# Refining a minibinder against a 2'-5' RNA ligase

Target, the 2'-5' RNA ligase from Bacteriovoracales: MLSKLFVALNFRSDTALSRKIDGFKKRYDPKYRQRSFPHMALLAPFEVNPTDVNNLGGELKEELESFFYGHNSPLKLAFTGVGILQTKRNNVVHLIPSYCPDLKFCSDLVLDICTSFVPAGQKYKANDRQFLPLGYFSLMDNMIEVIEQIKIEFSRNSELTLDGISLYEQKNGSWLLREELISFEDNQDTFLQLQERSI

Starting binder, 76 residues: GKAIKIESKEQLEKYIKEFNKKRKEYLKKNGLSEDDDFDEFDGPYDEDVLNILIHGGDIYVYFSNDDFDDFVKELQ

Computed backbone of the complex, before any changes:
């Protein structure tokens, strides 16, 4: 009935940090094959009326393009900490972003627009978890080794370069790219990389 | 929730062992397995979680809700 959506930052995959993240995921994340490129959700998934999805996407695209119009270089985001989110079923290892005013503005902008489309009576839980996943781990037998490797490999501040912001829609249990809201490269090859359909 | 600083390897090992035991009991009680279908785009955004934070070589544990308060007290 409702469409389930989310909005995420996509980062360039050709940087030293992105390769370190990929290498870490390859060694430790059992689901590595599905999640090789770094990305970070701006807010938790939310539900809207299907007939509003095009208007929502249009408003997001317009406002994000306006915000970035005067920017002369891609946004860079530093990561200063590491966390492990322990759920009832798995552990999520992640990087913690440093405060970034442009990221804060984009997050607030996207949140305001998206929540204005959430139907009355629908629950929306504001999500204050901004994190970049490094991997999803099941019942943990090697967690101490993982923690020690995190301290070694991610002890320095590193940066990722923003490649774009995209809208995703969940269909049949899979997340599919619905629309690239903004891209910081006019390269068709970069665009094709952002168009991967399964998540 | 309350944050607890983890001050030794033995304390960390005890925390991990006790947490894994509790999660295993939870999964068995609910007829669940490991979440092979878990997608990083799907969470954990709306789940109550325990958090381990690593800052400057220090390790902290804290909760997003009260369900783990008794467990955290056992670590202290």
């Amino acid at each position: 009935m409702l469409s389930k959506l989310f909005v995420a930052l996509n980062f360039r995959s050709d940087t030293a940090l992105s390769r370190k993240i990929d290498g870490f995921k390859k060694r430790y994340d059992p689901k590595y094959r599905q999640r090789s490129f770094p990305h970070m959700a701006l807010l938790a998934p939310f539900e809207v009326n299907p007939t509003d999805v095009n208007n929502l996407g249009g408003e997001l695209k317009e406002e994000l393009e306006s915000f970035f119009y005067g920017h002369n270089s891609p946004l860079k985001l530093a990561f200063t900490g590491v966390g492990i989110l322990q759920t009832k079923r798995n552990n999520v290892v992640h990087l913690i972003p440093s405060y970034c005013p442009d990221l804060k503005f984009c997050s607030d902008l996207v949140l305001d627009i998206c929540t204005s489309f959430v139907p009355a009576g629908q629950k929306y839980k504001a999500n204050d978890r901004q994190f970049l996943p490094l991997g999803y781990f099941s019942l943990m037998d090697n967690m101490i080794e993982v923690i020690e490797q995190i301290k070694i490999e991610f002890s320095r501040n590193s940066e990722l370069t923003l490649d774009g912001i995209s809208l995703y829609e969940q269909k049949n249990g899979s997340w599919l790219l619905r629309e690239e809201l903004i891209s910081f490269e006019d390269n068709q090859d970069t665009f094709l990389q952002l168009q991967e359909r399964s998540i | 929730g309350k944050a607890i600083k983890i001050e030794s390897k033995e304390q960390l090992e005890k925390y991990i062992k006790e947490f894994n035991k509790k999660r295993k009991e939870y999964l068995k009680k609910n007829g669940l397995s490991e979440d092979d279908d878990f997608d990083e785009f799907d969470g954990p955004y709306d789940e109550d979680v325990l958090n381990i934070l690593i800052h400057g070589g220090d390790i902290y544990v804290y909760f997003s809700n009260d369900d783990f308060d008794d467990f955290v007290k056992e670590l202290q």

The binder's first strand pairs with the target strand running from Val82 to Gln86, while its first helix rests on target Met143, Ile144 and Ile147. A long binder loop reaches across to target Phe6, His39, Tyr136 and Trp175. All structures and outcomes here are computed predictions, and real binding may differ.

Each step makes a replacement in the parent sequence, the best design so far, and is judged against it.

## Step 1: p.Tyr15Leu

What happens when leucine replaces Tyr15 in the binder's first helix?

Result: The replacement is computed to be neutral and is not kept. Neither side chain holds a steady contact with the target, which may explain why the aromatic ring is dispensable.

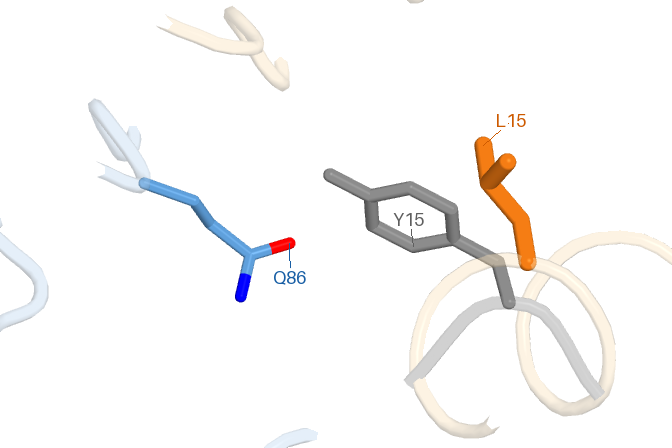
Binder p.Tyr15Leu near target Gln86, with the old side chain in gray, the new one in orange and the target in blue. Dashes in these pictures mark polar contacts in a single prediction; the discussion ignores those that don't recur across predictions.

## Step 2: p.Ile16Leu

Does it matter whether binder position 16, in the same helix, holds isoleucine or leucine?

Result: The calculation has no real preference, so Ile16 stays. Both isomers lie against target Met143 and Ile144, and leucine also reaches Met140, while contacts with target Leu139 and Arg35 are lost elsewhere. This hydrophobic patch seems to accept either shape.

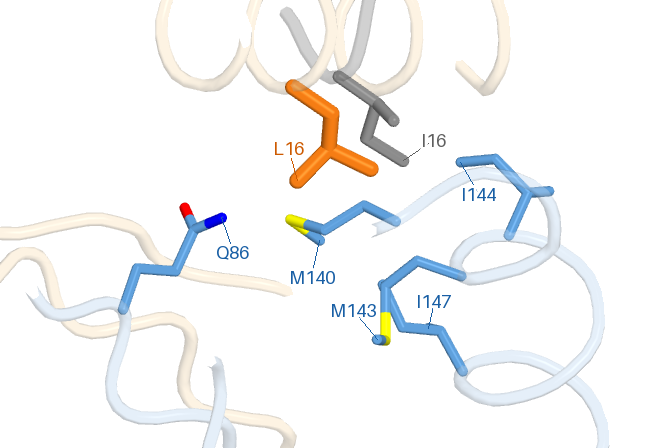
Binder p.Ile16Leu with target Met140, Met143, Ile144 and Ile147.

## Step 3: p.Leu50Met

How does methionine fare in place of Leu50 on the binder's first strand?

Result: It is favored by the calculation, and Met50 enters the parent sequence. Both residues form a backbone hydrogen bond with target Gln86 and rest against it. Elsewhere, binder Asp48 gains contact with target Lys88, while contacts with target Leu139, Arg35 and Ile84 drop away. These changes offer no clear explanation for the gain.

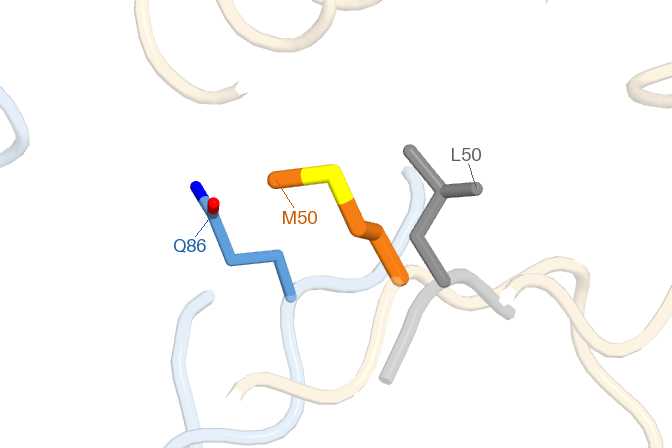
Binder p.Leu50Met beside target Gln86.

## Step 4: p.Asp37Glu

What comes of lengthening Asp37, in the binder's long loop, to glutamate?

Result: The computed effect is neutral, and Asp37 remains. Aspartate only grazes target Lys31, whereas glutamate, longer by a methylene group, lies against it and forms a salt bridge. An exposed charge pair competes with water, which could be why it adds so little.

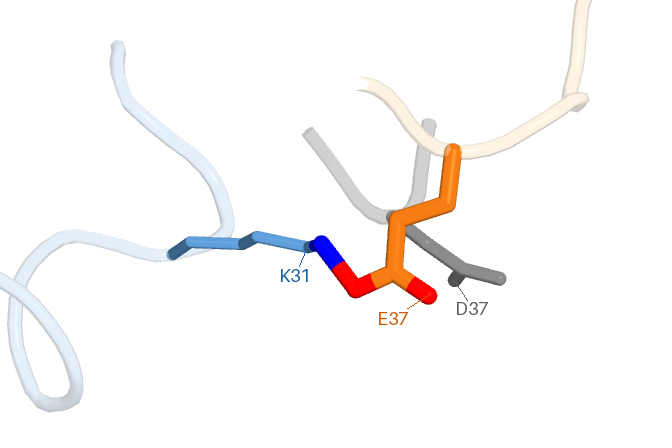
Binder p.Asp37Glu beside target Lys31.

## Step 5: p.Arg23Thr

What if threonine takes the place of Arg23 in the binder's first helix?

Result: The replacement is disfavored by the calculation, so Arg23 is retained. Arginine stretches along target Lys88, Arg89 and Asn90, hydrogen bonding to Asn91 and to the backbone of Thr87 and Asn90. Threonine touches target Lys88 and Leu139 but makes none of those bonds. Arginine's reach and hydrogen bond donors probably suit this target loop, and new contacts elsewhere with target Ile84, Ile144 and Ile147 do not compensate.

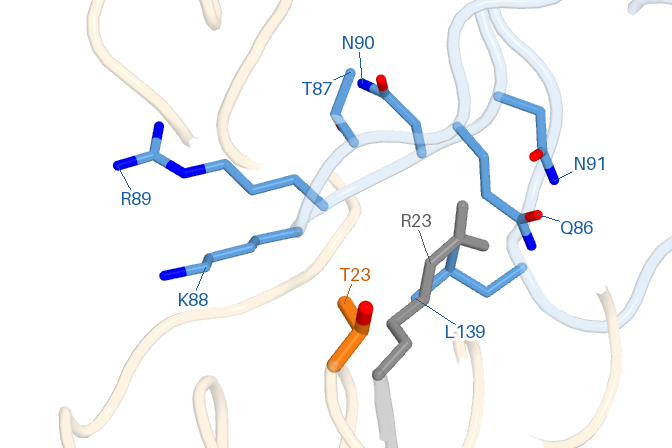
Binder p.Arg23Thr with target Gln86 through Asn91 and Leu139.

## Step 6: p.Asn51Trp

How does the design respond to tryptophan in place of Asn51 on the binder's first strand?

Result: The calculation rates the two about equally, and Asn51 stays. Asparagine touches target Leu85, and the broad indole ring extends that contact to His94 and Arg129. Among other shifts, binder Pro44 loses its backbone hydrogen bond to target Arg129, so gains and losses may cancel.

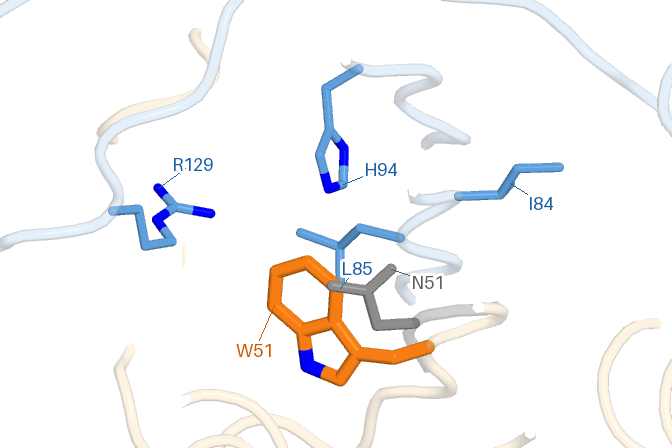
Binder p.Asn51Trp with target Ile84, Leu85, His94 and Arg129.

## Step 7: p.Pro44Leu

What follows when Pro44 in the binder's long loop becomes leucine?

Result: This is computed to be favorable, and Leu44 joins Met50 in the parent sequence. Leucine keeps proline's contacts with target Leu85 and Phe131 and its backbone hydrogen bond to Arg129, but gives up target Thr87 and Val92.

The binder also shifts on the target. Binder Lys9 meets target Ile144, binder Phe38 meets target Arg89, and binder Asp37 forms a salt bridge with target Lys31, while some contacts with target Tyr136 disappear. Removing proline's backbone constraint may let the loop settle differently, so the benefit need not come from leucine's own contacts.

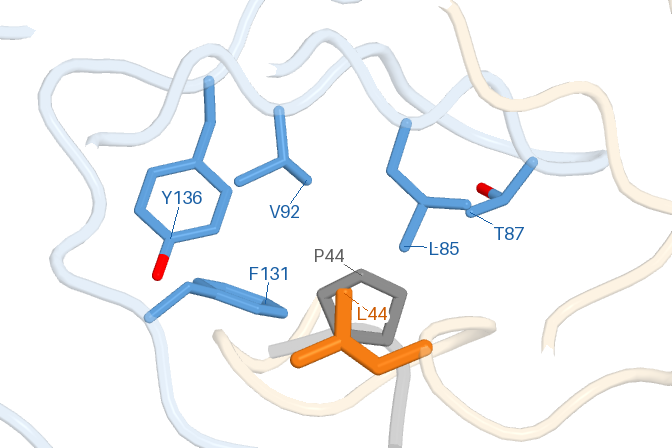
Binder p.Pro44Leu with target Leu85, Thr87, Val92, Phe131 and Tyr136.

## Step 8: p.Glu13Lys

What does reversing the charge of Glu13 in the binder's first helix do?

Result: It makes little difference to the calculation, and Glu13 is kept. Glutamate leans on target Ile144, which lysine only brushes. That nonpolar neighbor offers a partner to neither charge, a plausible reason for the indifference.

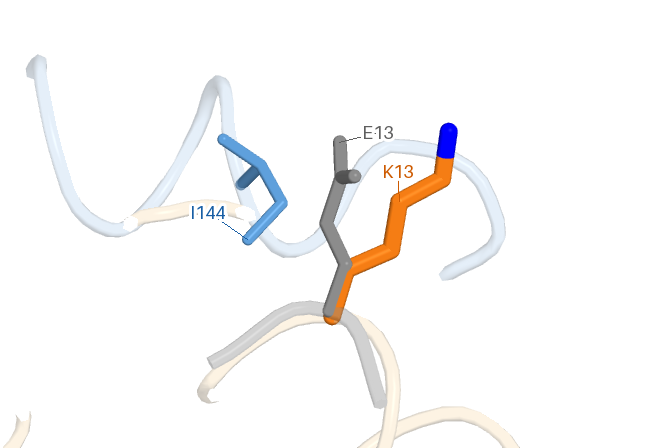
Binder p.Glu13Lys beside target Ile144.

## Step 9: p.Asp37Glu

With Leu44 now in the binder's loop, how does glutamate compare with Asp37?

Result: It is again computed to be neutral and is not adopted. This time aspartate holds the salt bridge with target Lys31, and glutamate merely skims Lys31 and Arg33. Gaining the bridge in step 4 and losing it here both leave the outcome level, suggesting that it contributes little.

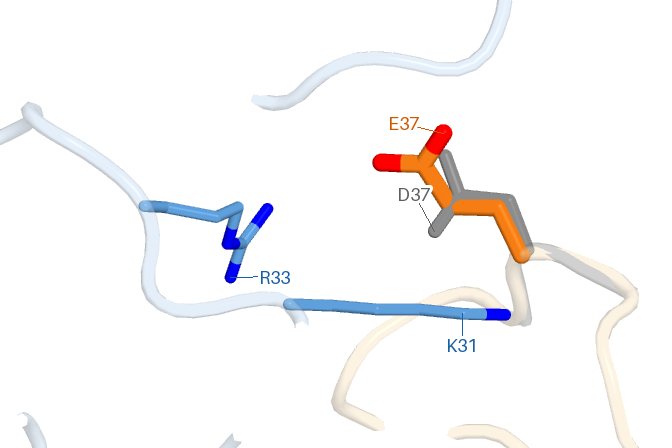
Binder p.Asp37Glu with target Lys31 and Arg33.

## Step 10: p.Tyr45Asp

What if Tyr45, an aromatic residue in the binder's long loop, becomes a small acidic aspartate?

Result: The calculation neither favors nor disfavors it, so Tyr45 remains. Tyrosine sits against target Ala44 and Asn127, while aspartate instead forms a salt bridge with target Arg89. One kind of contact may offset the other, or the position may simply matter little.

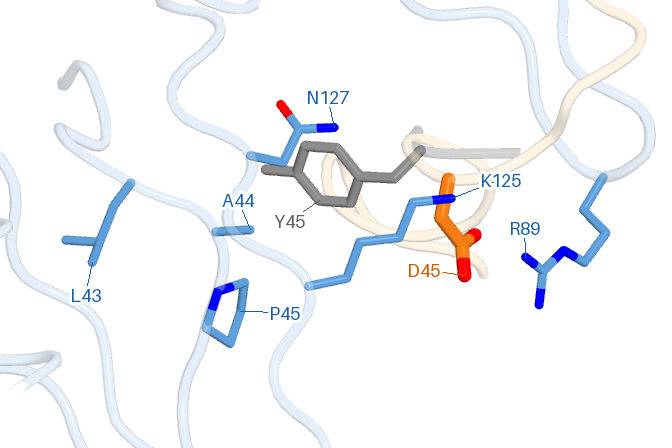
Binder p.Tyr45Asp with target Ala44, Arg89, Lys125 and Asn127.

## Step 11: p.Tyr62Phe

What is the effect of removing the hydroxyl from Tyr62 on the binder's second strand?

Result: Phenylalanine is favored by the calculation and is carried forward with Leu44 and Met50. Neither residue is in steady contact with the target, so any effect is presumably indirect. In the loop, binder Asp39 gains a backbone hydrogen bond to target Asn90, and binder Glu40 settles against target Phe131 and Pro133, while contacts with target Leu85 and Arg129 are lost. How position 62 would cause this is unclear.

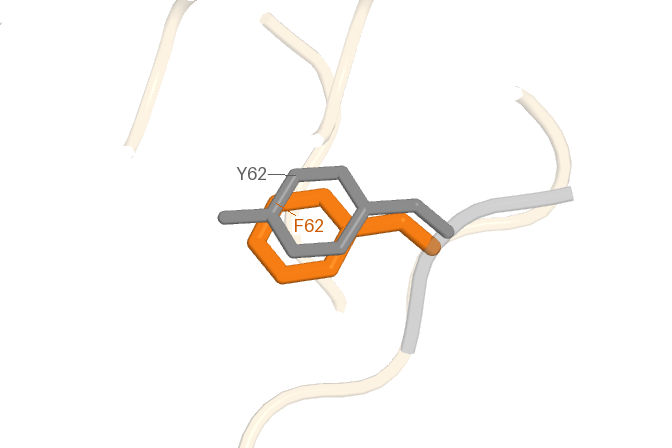
Binder p.Tyr62Phe, with no target residue close enough to be drawn.

## Step 12: p.Met50Leu

What happens if Met50 on the binder's first strand returns to leucine?

Result: The reversal is computed to be neutral, and Met50 stays. Both residues keep the same backbone pairing and contact with target Gln86. Methionine's advantage in step 3 therefore seems to depend on the surrounding sequence.

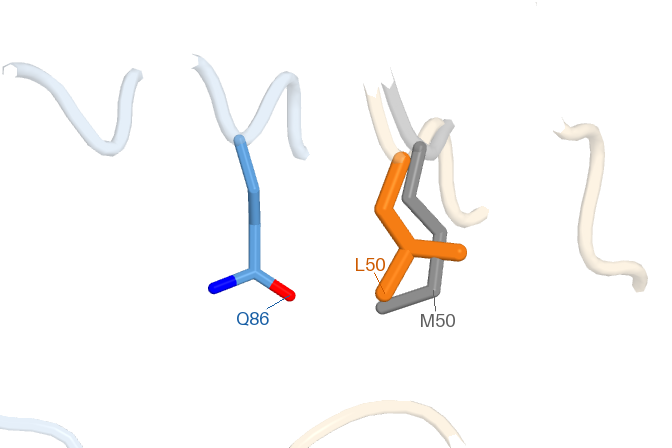
Binder p.Met50Leu beside target Gln86.

## Step 13: p.Tyr45Asp

How does aspartate at binder loop position 45 fare now that Phe62 is present?

Result: The calculation again finds little to choose between them, and Tyr45 is retained. Here tyrosine touches target Ala44, Lys125 and Asn127 and hydrogen bonds to the Lys125 backbone, whereas aspartate has no lasting contact. With no salt bridge to compensate, the simpler reading of both tests is that this side chain contributes little.

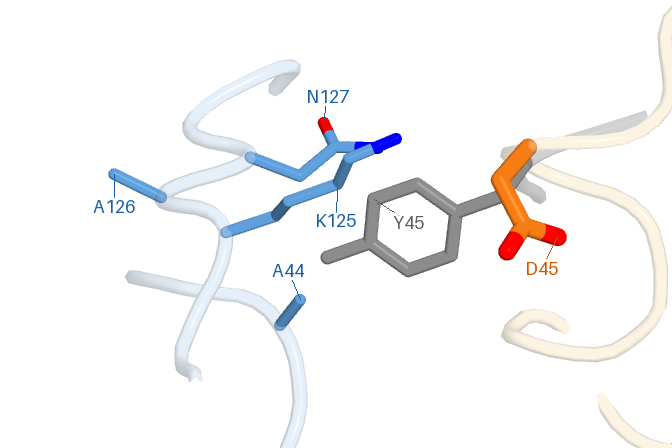
Binder p.Tyr45Asp with target Ala44, Lys125, Ala126 and Asn127.

## Step 14: p.Val49Thr

What does threonine do in place of Val49, just before the binder's first strand?

Result: The computed outcome is essentially unchanged, so Val49 stays. Both side chains nestle against target Leu85 and Thr87, although other loop contacts rearrange. Threonine shares valine's branched shape, which probably lets it fill the same space despite its hydroxyl.

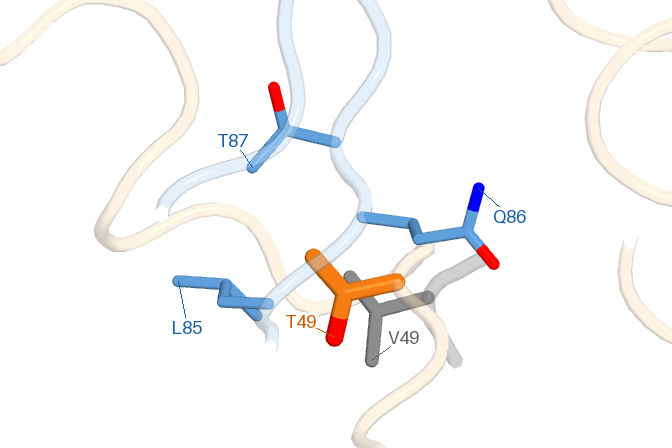
Binder p.Val49Thr with target Leu85, Gln86 and Thr87.

## Step 15: p.Phe68Trp

What comes of enlarging Phe68, in the binder's second helix, to tryptophan?

Result: The replacement is neutral in the calculation and is not kept. Both rings contact target His94, Ile96 and Arg129, and tryptophan adds Gly83. However, binder Asp69 loses its salt bridge with target Arg129, and binder Val72 leaves target Ile96. The larger ring may gain surface at its neighbors' expense.

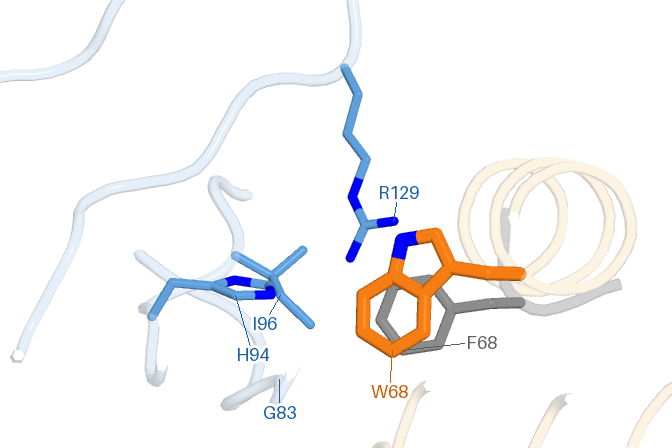
Binder p.Phe68Trp with target Gly83, His94, Ile96 and Arg129.

## Which design comes out best?

The best design combines p.Pro44Leu, p.Leu50Met and p.Tyr62Phe. The calculation favors it over the start by a large margin and predicts its interface with confidence.

Final binder: GKAIKIESKEQLEKYIKEFNKKRKEYLKKNGLSEDDDFDEFDGLYDEDVMNILIHGGDIYVFFSNDDFDDFVKELQ

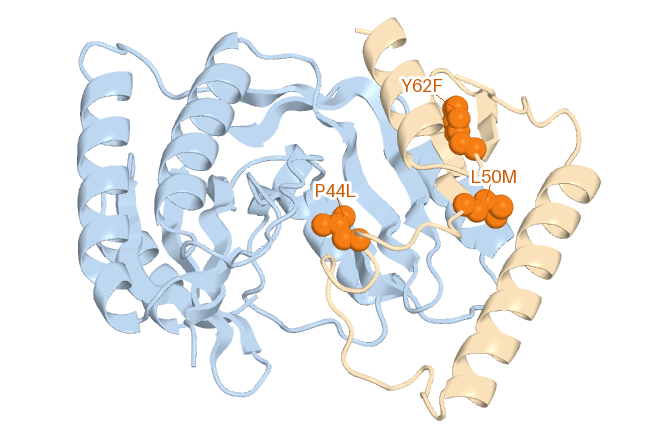
The final complex, with the target in pale blue, the binder in pale orange and the side chains that differ from the start as orange spheres.

## What does this target want from a binder?

The favored models pair an edge strand with the target: binder Met50, Ile52 and Ile54 form backbone hydrogen bonds with target Gln86, Ile84 and Val82. Nonpolar side chains surround this pairing. Binder Leu12, Ile16 and Ile54 cover target Met143, Ile144, Ile147 and Ile150, and an aromatic ring at binder position 68 lies on target His94 and Ile96. Binder Phe41, never varied, meets target Phe6 and Trp175.

At binder position 23, the predictions favor arginine, a long hydrogen bond donor that reaches the target loop around Arg89. Shortening it to threonine is the change to avoid. They also favor leucine over proline at binder position 44 and phenylalanine over tyrosine at 62, possibly through the way the long loop sits.

Similar side chains are tolerated at binder positions 16, 37 and 49, and at 50 in the final design, while 13, 15 and 45 accept larger changes in chemistry. Tryptophan at binder position 51 or 68 and a salt bridge to target Lys31 bring no predicted gain, so an added contact is best judged by what happens across the whole interface.